The target, a DUF4936 domain-containing protein from Burkholderiales: MPAMRELFIYYHLQSIHAAAAEALVIGFQAQLRQQYPPLIPRLLRRSDIGVDGRQTWMETYSTDPMREPRGVTAELEAAIAAQAAVLVPLLDGPRHTEVFSACVS

The starting binder, a nanobody, numbered sequentially along its chain: EVQLVESGGGLVQPGGSLTLSCAASGSVSGIVVMAWYRQAPGKKRELVAGIVANGNTLYMDSVKGRFTISRDNAKNSVYLQMNSLRAEDTAVYYCAAQEYRGQDLIRYWGQGTLVTVSS

In silico complex, binder last:
């Protein structure tokens, strides 16, 4: 069986945009869960803030293994990226996506 | 390469309305988002509103309900309808277009158009 795929997506933003970005991410993660019930999204941030108010955030995506044992499929990855496109104007630079597979499934 | 030309700025009274336009030309097929930013004197440039290629929109709370962003794909143009203008909306407004080239985000900027809200 293929290993379960998980996404780790990080990016940077200025503090003046953080409230709007948080509202957007919470919103589209909730919408994604409605569309793809096995999806398990999280939103994290580093506890330190950069010298000029720059923050670093991470979104993670995995799935309930009982309901979607393949993990985050390529189709689901594309849907996440499409929903997140609205976030781009708030960011300093791109969303960096890293795909990992579980070592034990 | 993408070129952006803004128009529509000017002087308006509080409570008034203004429509900004931004026409994009050049290699526009890779653009994923177009947006308006503004910069008031002594402040950092901040996002105002954005529109994704699929039609989804984003508004900062300070303008929500008063400003509307829209696009005309045939003209490669984006518009910002600004209603119920306030003195704090005074700024230079910049159109921006954003595309990914691999992992890099490329931003293109217009020259800016001044909006002054004053009695």
């Amino acid at each position: 069986m293929p290993a379960m795929r998980e996404l780790f997506i990080y990016y940077h933003l200025q503090s003046i945009h953080a409230a709007a970005a948080e509202a957007l991410v919470i919103g589209f993660q909730a919408q994604l869960r409605q569309q793809y019930p096995p999806l398990i999204p999280r939103l994290l941030r580093r506890s330190d803030i950069g010298v000029d108010g720059r923050q670093t955030w991470m979104e993670t995506y995995s799935t309930d293994p009982m309901r979607e044992p393949r993990g985050v499929t390529a189709e689901l990855e594309a849907a996440i990226a499409a929903q997140a496109a609205v976030l781009v104007p708030l960011l300093d630079g791109p969303r960096h996506t890293e795909v990992f597979s579980a070592c034990v499934s | 390469e993408v070129q952006l030309v803004e128009s529509g700025g000017g002087l308006v009274q509080p409570g008034g309305s203004l429509t900004l336009s931004c026409a994009a030309s050049g290699s526009v097929s890779g653009i994923v988002v177009m947006a308006w930013y503004r910069q008031a004197p002594g402040k950092k440039r901040e996002l105002v509103a954005g529109i994704v290629a699929n039609g989804n929109t984003l508004y900062m709370d300070s303008v929500k309900g008063r400003f509307t962003i829209s696009r005309d794909n045939a003209k490669n143009s984006v518009y910002l309808q600004m209603n119920s203008l306030r003195a704090e909306d005074t700024a230079v407004y910049y159109c921006a277009a954003q595309e990914y080239r691999g992992q890099d985000l490329i931003r293109y900027w217009g020259q800016g158009t001044l909006v002054t809200v004053s009695s």

The site was a largely nonpolar patch, formed by the target's helical residues Leu24, Ala85, Val86, Val88, Pro89 and Leu90 and by a loop carrying Gly93 and Pro94. The binder met it with all three binding loops: Val33 from CDR1, Val52 and Leu58 from CDR2, and Tyr100, Leu105 and Arg107 from CDR3. Its framework added Tyr37, Leu47 and Met60. All structures and binding effects described here were computed, not measured. Each mutant was compared with the baseline, the best design up to that point.

## Mutant 1: position 100

Leucine in place of Tyr100 yielded a binder predicted to be far looser. The CDR3 tyrosine had rested against the target's Val88 and Pro94, whereas the mutant could not be placed reliably on the target. Leucine is also nonpolar, so the site probably asked for something more, such as tyrosine's flat ring, reach or hydroxyl.

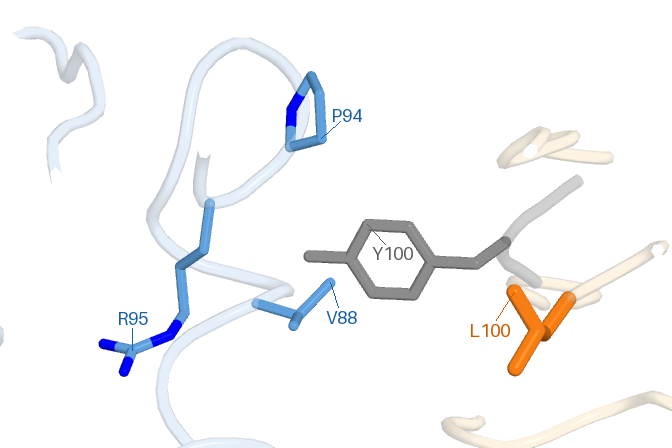
Leucine (orange) in place of Tyr100 (gray), laid onto the baseline pose, with the target's Val88, Pro94 and Arg95 in blue. Here and below, any dashes link polar atoms that lie close in one sampled model; the description keeps to bonds found in a majority of the models.

## Mutant 2: position 105

With tyrosine in place of Leu105, the binder was expected to grip about as tightly as the baseline. The CDR3 leucine had touched the target's Val88, Gly93 and Pro94, while tyrosine kept only Val88. The larger ring seemed tolerated but brought no advantage, and leucine stayed.

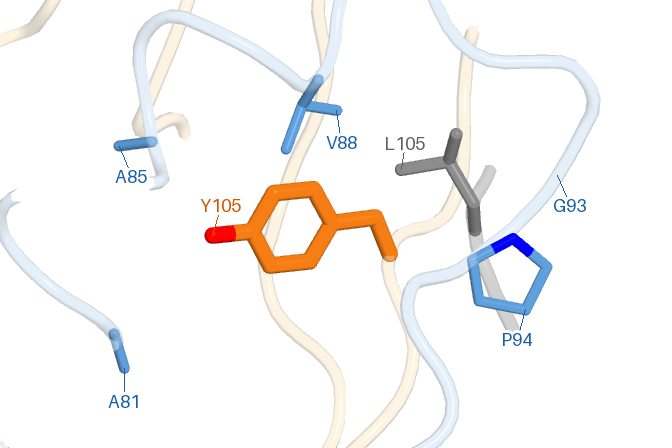
Tyrosine in place of Leu105, with the target's Val88, Gly93 and Pro94.

## Mutant 3: position 105

Taken on its own, valine in place of Leu105 appeared to disfavor binding in the model. No dependable binding mode emerged. Valine is shorter than either leucine or tyrosine and may have failed to reach the target's Val88, the contact those two shared.

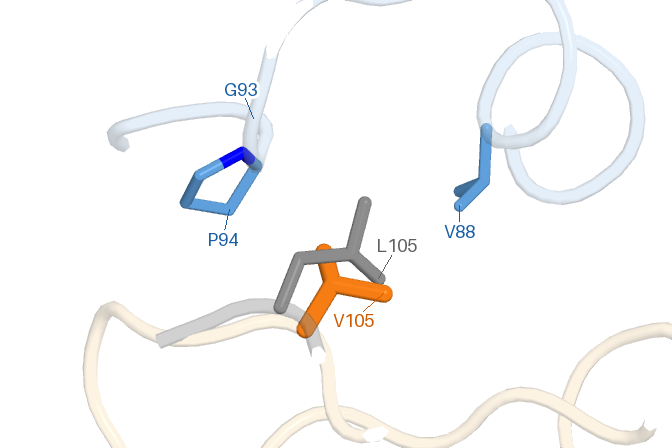
Valine in place of Leu105, with the target's Val88, Gly93 and Pro94.

## Mutant 4: positions 57 and 100

For tyrosine in place of Thr57 and methionine in place of Tyr100, the prediction was, in short, far worse. Thr57, in CDR2, had made no lasting contact, and the mutant's placement was uncertain. Flexible methionine may have been a poor substitute for a ring against the target's Val88 and Pro94, although the two mutations were not separated.

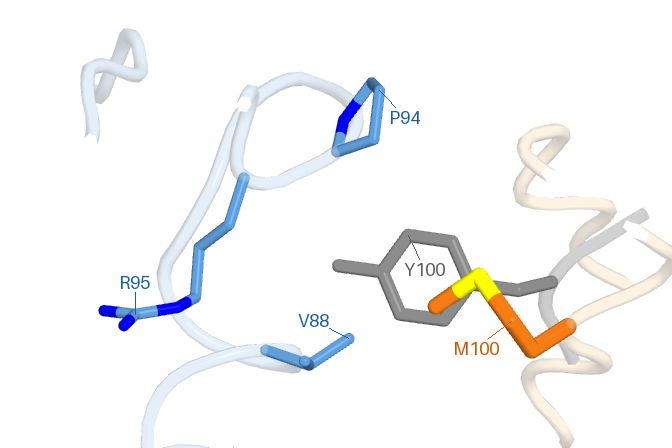
Methionine in place of Tyr100, laid onto the baseline pose beside the target's Val88, Pro94 and Arg95.

## Mutant 5: positions 54 and 100

The computed outcome of arginine in place of Asn54 and phenylalanine in place of Tyr100 was a large loss, with no trustworthy model of the complex. Phenylalanine kept the ring and lacked only the hydroxyl, which suggested a role for that group. However, a bulky cation at a previously unengaged CDR2 position could also have done the damage.

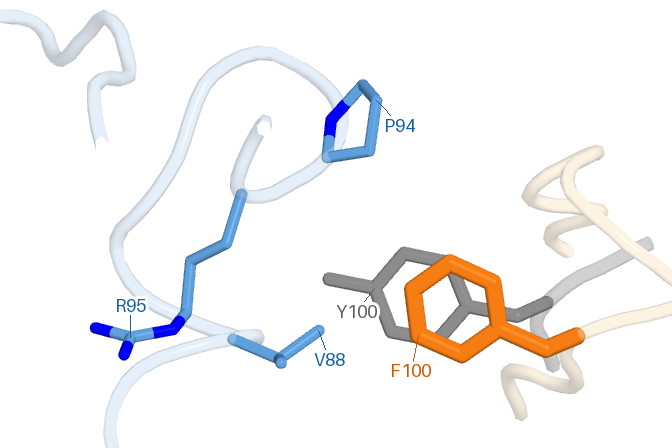
Phenylalanine in place of Tyr100, laid onto the baseline pose beside the target's Val88, Pro94 and Arg95.

## Mutant 6: position 98

Tryptophan in place of Gln98, applied to the starting binder, gave tighter predicted binding. The CDR3 glutamine had only grazed the target's Val88 and Pro89; the indole packed against both, and the binder's Val33 gained contact with target Ala85. Covering this nonpolar surface apparently outweighed losses elsewhere in CDR3, where Leu105 left the target's Pro94 and Arg107 gave up its hydrogen bonds to the target backbone at Val88 and Leu91. This mutant became the baseline.

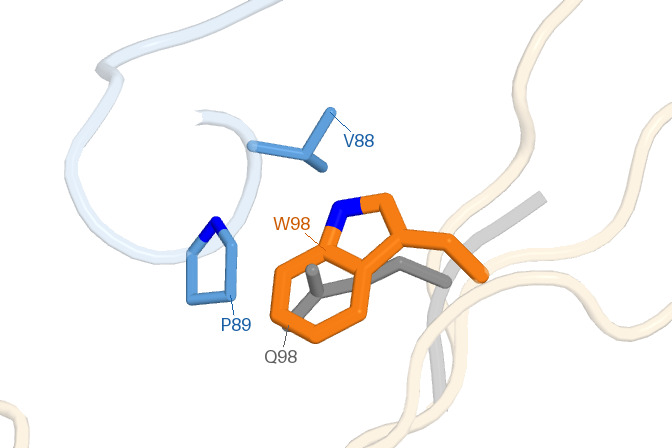
Tryptophan in place of Gln98, with the target's Val88 and Pro89.

## Mutant 7: positions 33, 52, 58 and 98

Once it carried proline in place of Val33, lysine in place of Val52, valine in place of Leu58 and phenylalanine in place of Trp98, the binder was expected to grip far more loosely. All four original residues had lain on the nonpolar patch, and the mutant found no convincing fit. A charge beside the target's Ala85 and Val86, or a shorter reach toward its Leu24 and Leu90, could have contributed, but no single cause was isolated.

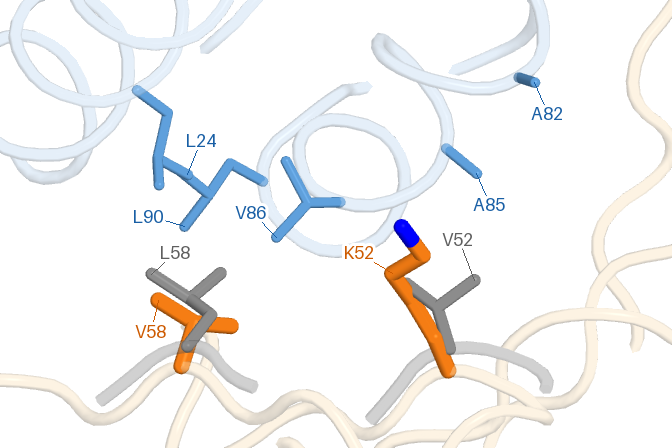
Lysine in place of Val52 and valine in place of Leu58, with the target's Leu24, Ala85, Val86 and Leu90.

## Mutant 8: position 33

By itself, leucine in place of Val33 was predicted to disfavor binding strongly. The CDR1 valine had fitted against the target's Ala85 and Pro89, and with leucine the complex was poorly defined. Since both residues are nonpolar, the likely difficulty was shape: this space seemed to suit a compact side chain branched near the backbone.

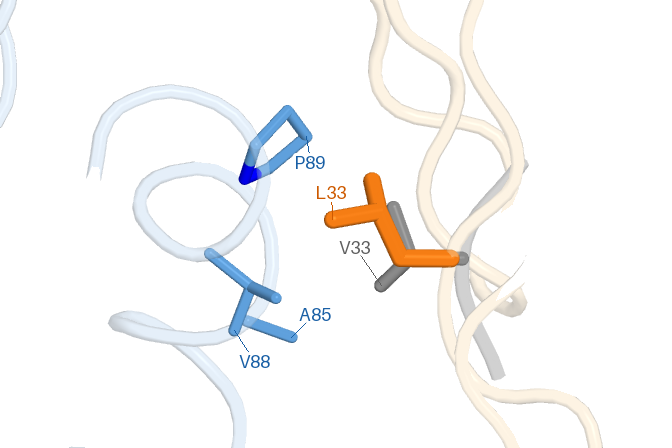
Leucine in place of Val33, laid onto the baseline pose beside the target's Ala85, Val88 and Pro89.

## Mutant 9: positions 33, 57, 58 and 98

For leucine in place of Val33, lysine in place of Thr57, phenylalanine in place of Leu58 and methionine in place of Trp98, the computed verdict was much worse. No reliable contacts could be assigned. Leucine at binder position 33 had already been damaging alone, so little could be learned about the others, including the removal of the ring covering the target's Val88 and Pro89.

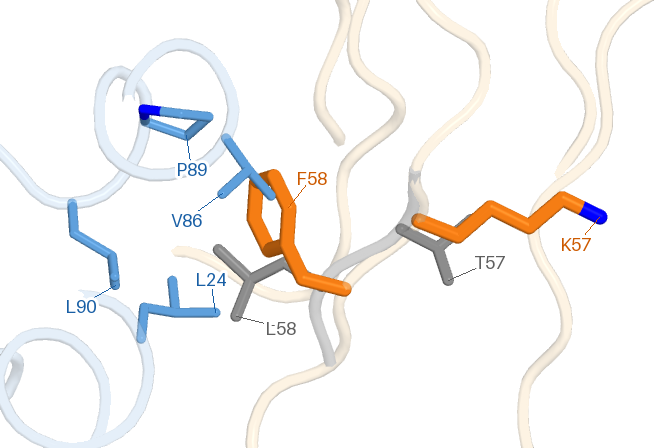
Phenylalanine in place of Leu58 and lysine in place of Thr57, laid onto the baseline pose beside the target's Leu24, Val86 and Leu90.

## Mutant 10: position 58

The outcome of arginine in place of Leu58 was a large loss in predicted engagement. The CDR2 leucine had nestled against the target's Leu24 and Leu90, and the mutant had no settled orientation. Burying a charge among such side chains costs hydration and offers no polar partner in return, a plausible reason for the result.

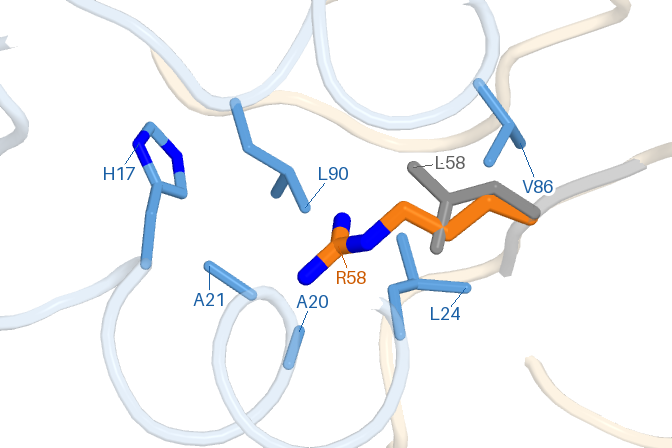
Arginine in place of Leu58, laid onto the baseline pose beside the target's Leu24, Val86 and Leu90.

## Mutant 11: positions 52 and 58

Isoleucine in place of Val52, together with threonine in place of Leu58, yielded a far looser binder in the calculation. The new contacts were unresolved. Isoleucine may have crowded the target's Ala85 and Val86, or the short, polar threonine may have left its Leu24 and Leu90 uncovered.

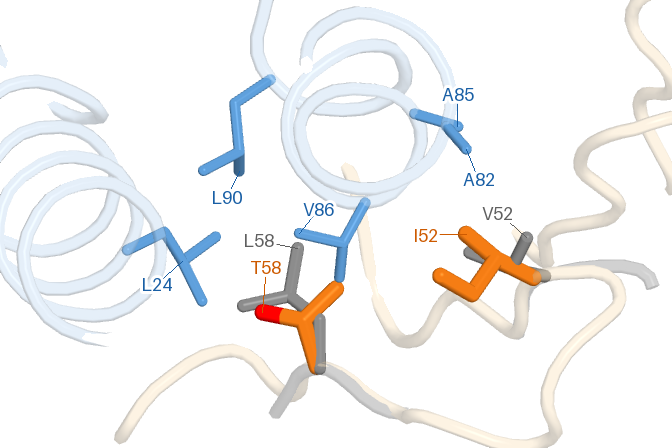
Threonine in place of Leu58 and isoleucine in place of Val52, with the target's Leu24, Ala85, Val86 and Leu90.

## Mutant 12: positions 35, 58, 98 and 105

With methionine in place of Ala35, serine in place of Leu58, methionine in place of Trp98 and valine in place of Leu105, the expected grip was much weaker, and no credible arrangement emerged. Ala35, in CDR1, had touched the target's Pro89, perhaps with little room to spare. The other mutations all reduced nonpolar side chains at the interface, and valine at binder position 105 had already fared poorly alone.

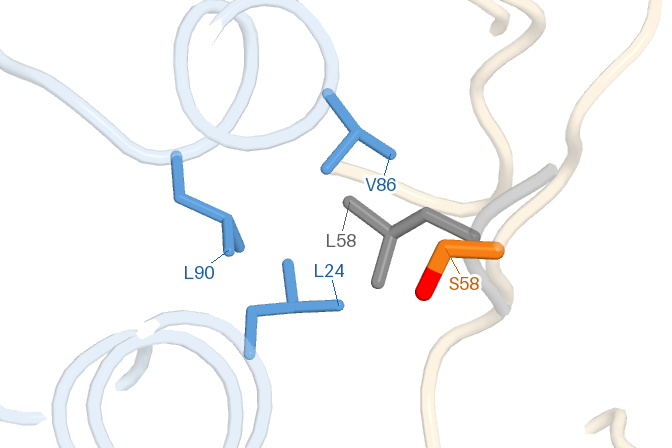
Serine in place of Leu58, laid onto the baseline pose beside the target's Leu24, Val86 and Leu90.

## Mutant 13: positions 32 and 103

Taken together, isoleucine in place of Val32 and arginine in place of Gln103 appeared to favor binding in the model. CDR1 position 32 made no persistent contact before or after. In CDR3, arginine formed a salt bridge with the target's Glu77, where glutamine had lacked a steady partner. The charge pair was the likelier cause, though it was not tested alone. Both mutations entered the baseline.

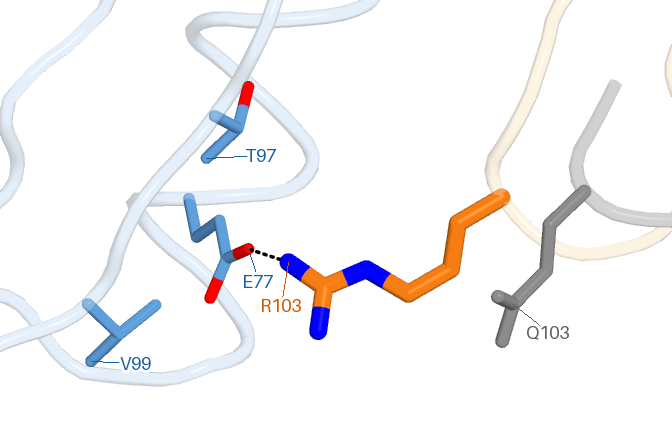
Arginine in place of Gln103, with the target's Glu77, Thr97 and Val99.

## Mutant 14: positions 58 and 107

For isoleucine in place of Leu58 and histidine in place of Arg107, the prediction was, in a word, worse. Isoleucine kept the target's Leu24 and Leu90 and added Val86, while histidine lost arginine's marginal contact with target Leu91. The binder's Arg103 now lay against the target's Thr97 and near its Arg5. Repulsion between these arginines may have contributed, as the packing alone did not explain the loss.

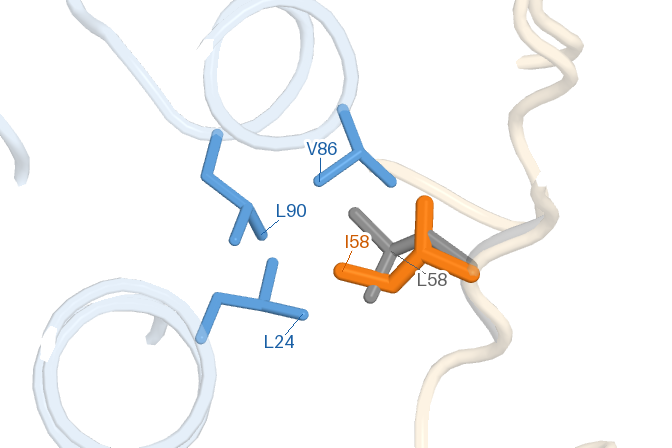
Isoleucine in place of Leu58, with the target's Leu24, Val86 and Leu90.

## Mutant 15: positions 33, 52, 56 and 98

The predicted outcome of threonine in place of Val33, alanine in place of Val52, leucine in place of Asn56 and phenylalanine in place of Trp98 was an improvement. Threonine, similar to valine in shape, stayed on the target's Pro89 and hydrogen-bonded to the backbone of its Ala85. Alanine and phenylalanine preserved their predecessors' contacts with less bulk. Leucine brought a previously idle CDR2 position onto the target's Gln83 and Val86.

The binder also shifted. Its Ile32 reached target Ala85, its Leu58 reached target Val86, and its Asn54 hydrogen-bonded to the target backbone at Ala82. In the framework, Tyr37 let go of the target's Pro89, and Leu47 no longer packed against target His17. Smaller side chains may have allowed the loops to reseat, but the credit belonged to the set, and all four mutations were carried forward.

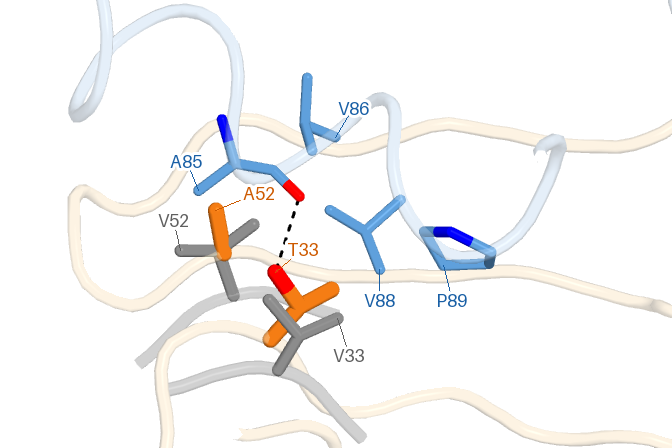
Threonine in place of Val33 and alanine in place of Val52, with the target's Ala85, Val86, Val88 and Pro89.

## Mutant 16: positions 33 and 54

Methionine in place of Thr33 and histidine in place of Asn54 yielded a binder modelled as looser. Histidine kept the hydrogen bond to the target's Ala82 and added contact with its Gln83. Methionine lay on the target's Val86 and Pro89 but forfeited the bond to Ala85, and the binder's Ala35 parted from target Pro89. Excess bulk at position 33 was again a plausible cause, and neither mutation was kept.

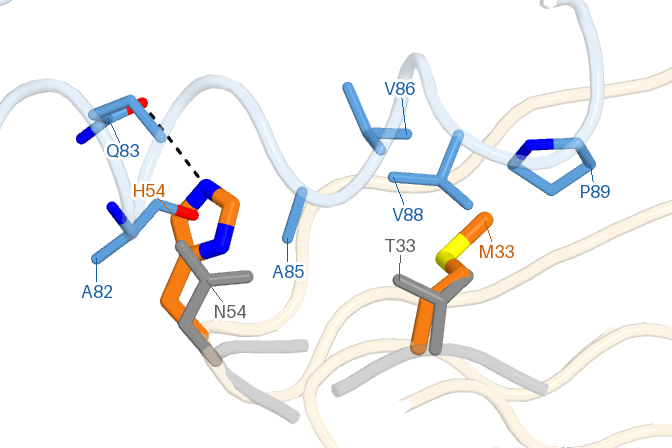
Methionine in place of Thr33 and histidine in place of Asn54, with the target's Ala82, Gln83, Ala85, Val86 and Pro89.

## The design and its site

Mutant 15 was the best of the series, with far better predicted binding than the start and a confidently modelled interface. It differed from the starting binder by Ile32, Thr33, Ala52, Leu56, Phe98 and Arg103.

Its sequence: EVQLVESGGGLVQPGGSLTLSCAASGSVSGIITMAWYRQAPGKKRELVAGIAANGLTLYMDSVKGRFTISRDNAKNSVYLQMNSLRAEDTAVYYCAAFEYRGRDLIRYWGQGTLVTVSS

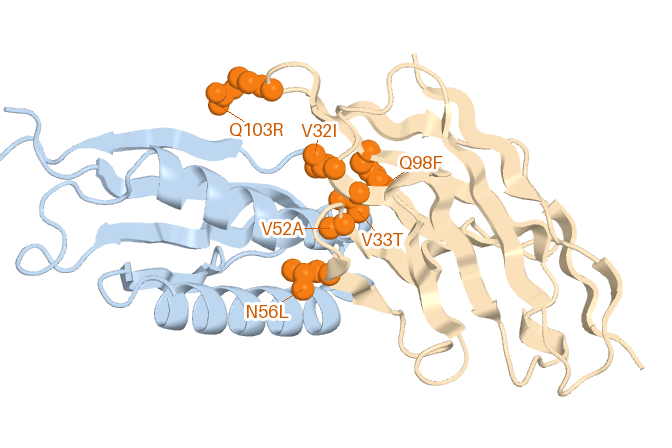
The whole complex, with the target pale blue, the binder pale orange and the side chains that differ from the start as orange spheres.

The predictions favored nonpolar cover for the target's helical patch: leucine at binder position 58 against target Leu24 and Leu90, and an aromatic ring at 98 over target Val88 and Pro89. The best combination also set a small residue at 52 and leucine at 56 beside target Val86. Toward the target's loop, the preferred binder residues were Tyr100, which in the best design met target Pro94 and hydrogen-bonded to the backbone of Arg95, and a side chain with at least leucine's reach at 105.

Polar groups were favored where they had partners. The binder's Thr33 and Asn54 bonded to the target backbone, and its Arg103 paired with a target glutamate, Glu77 at first and Glu98 in the best design. The predictions argued against longer side chains at binder position 33, charged or shortened ones at 58, valine at 105, and every tested replacement of Tyr100, though several of these were seen only alongside other mutations.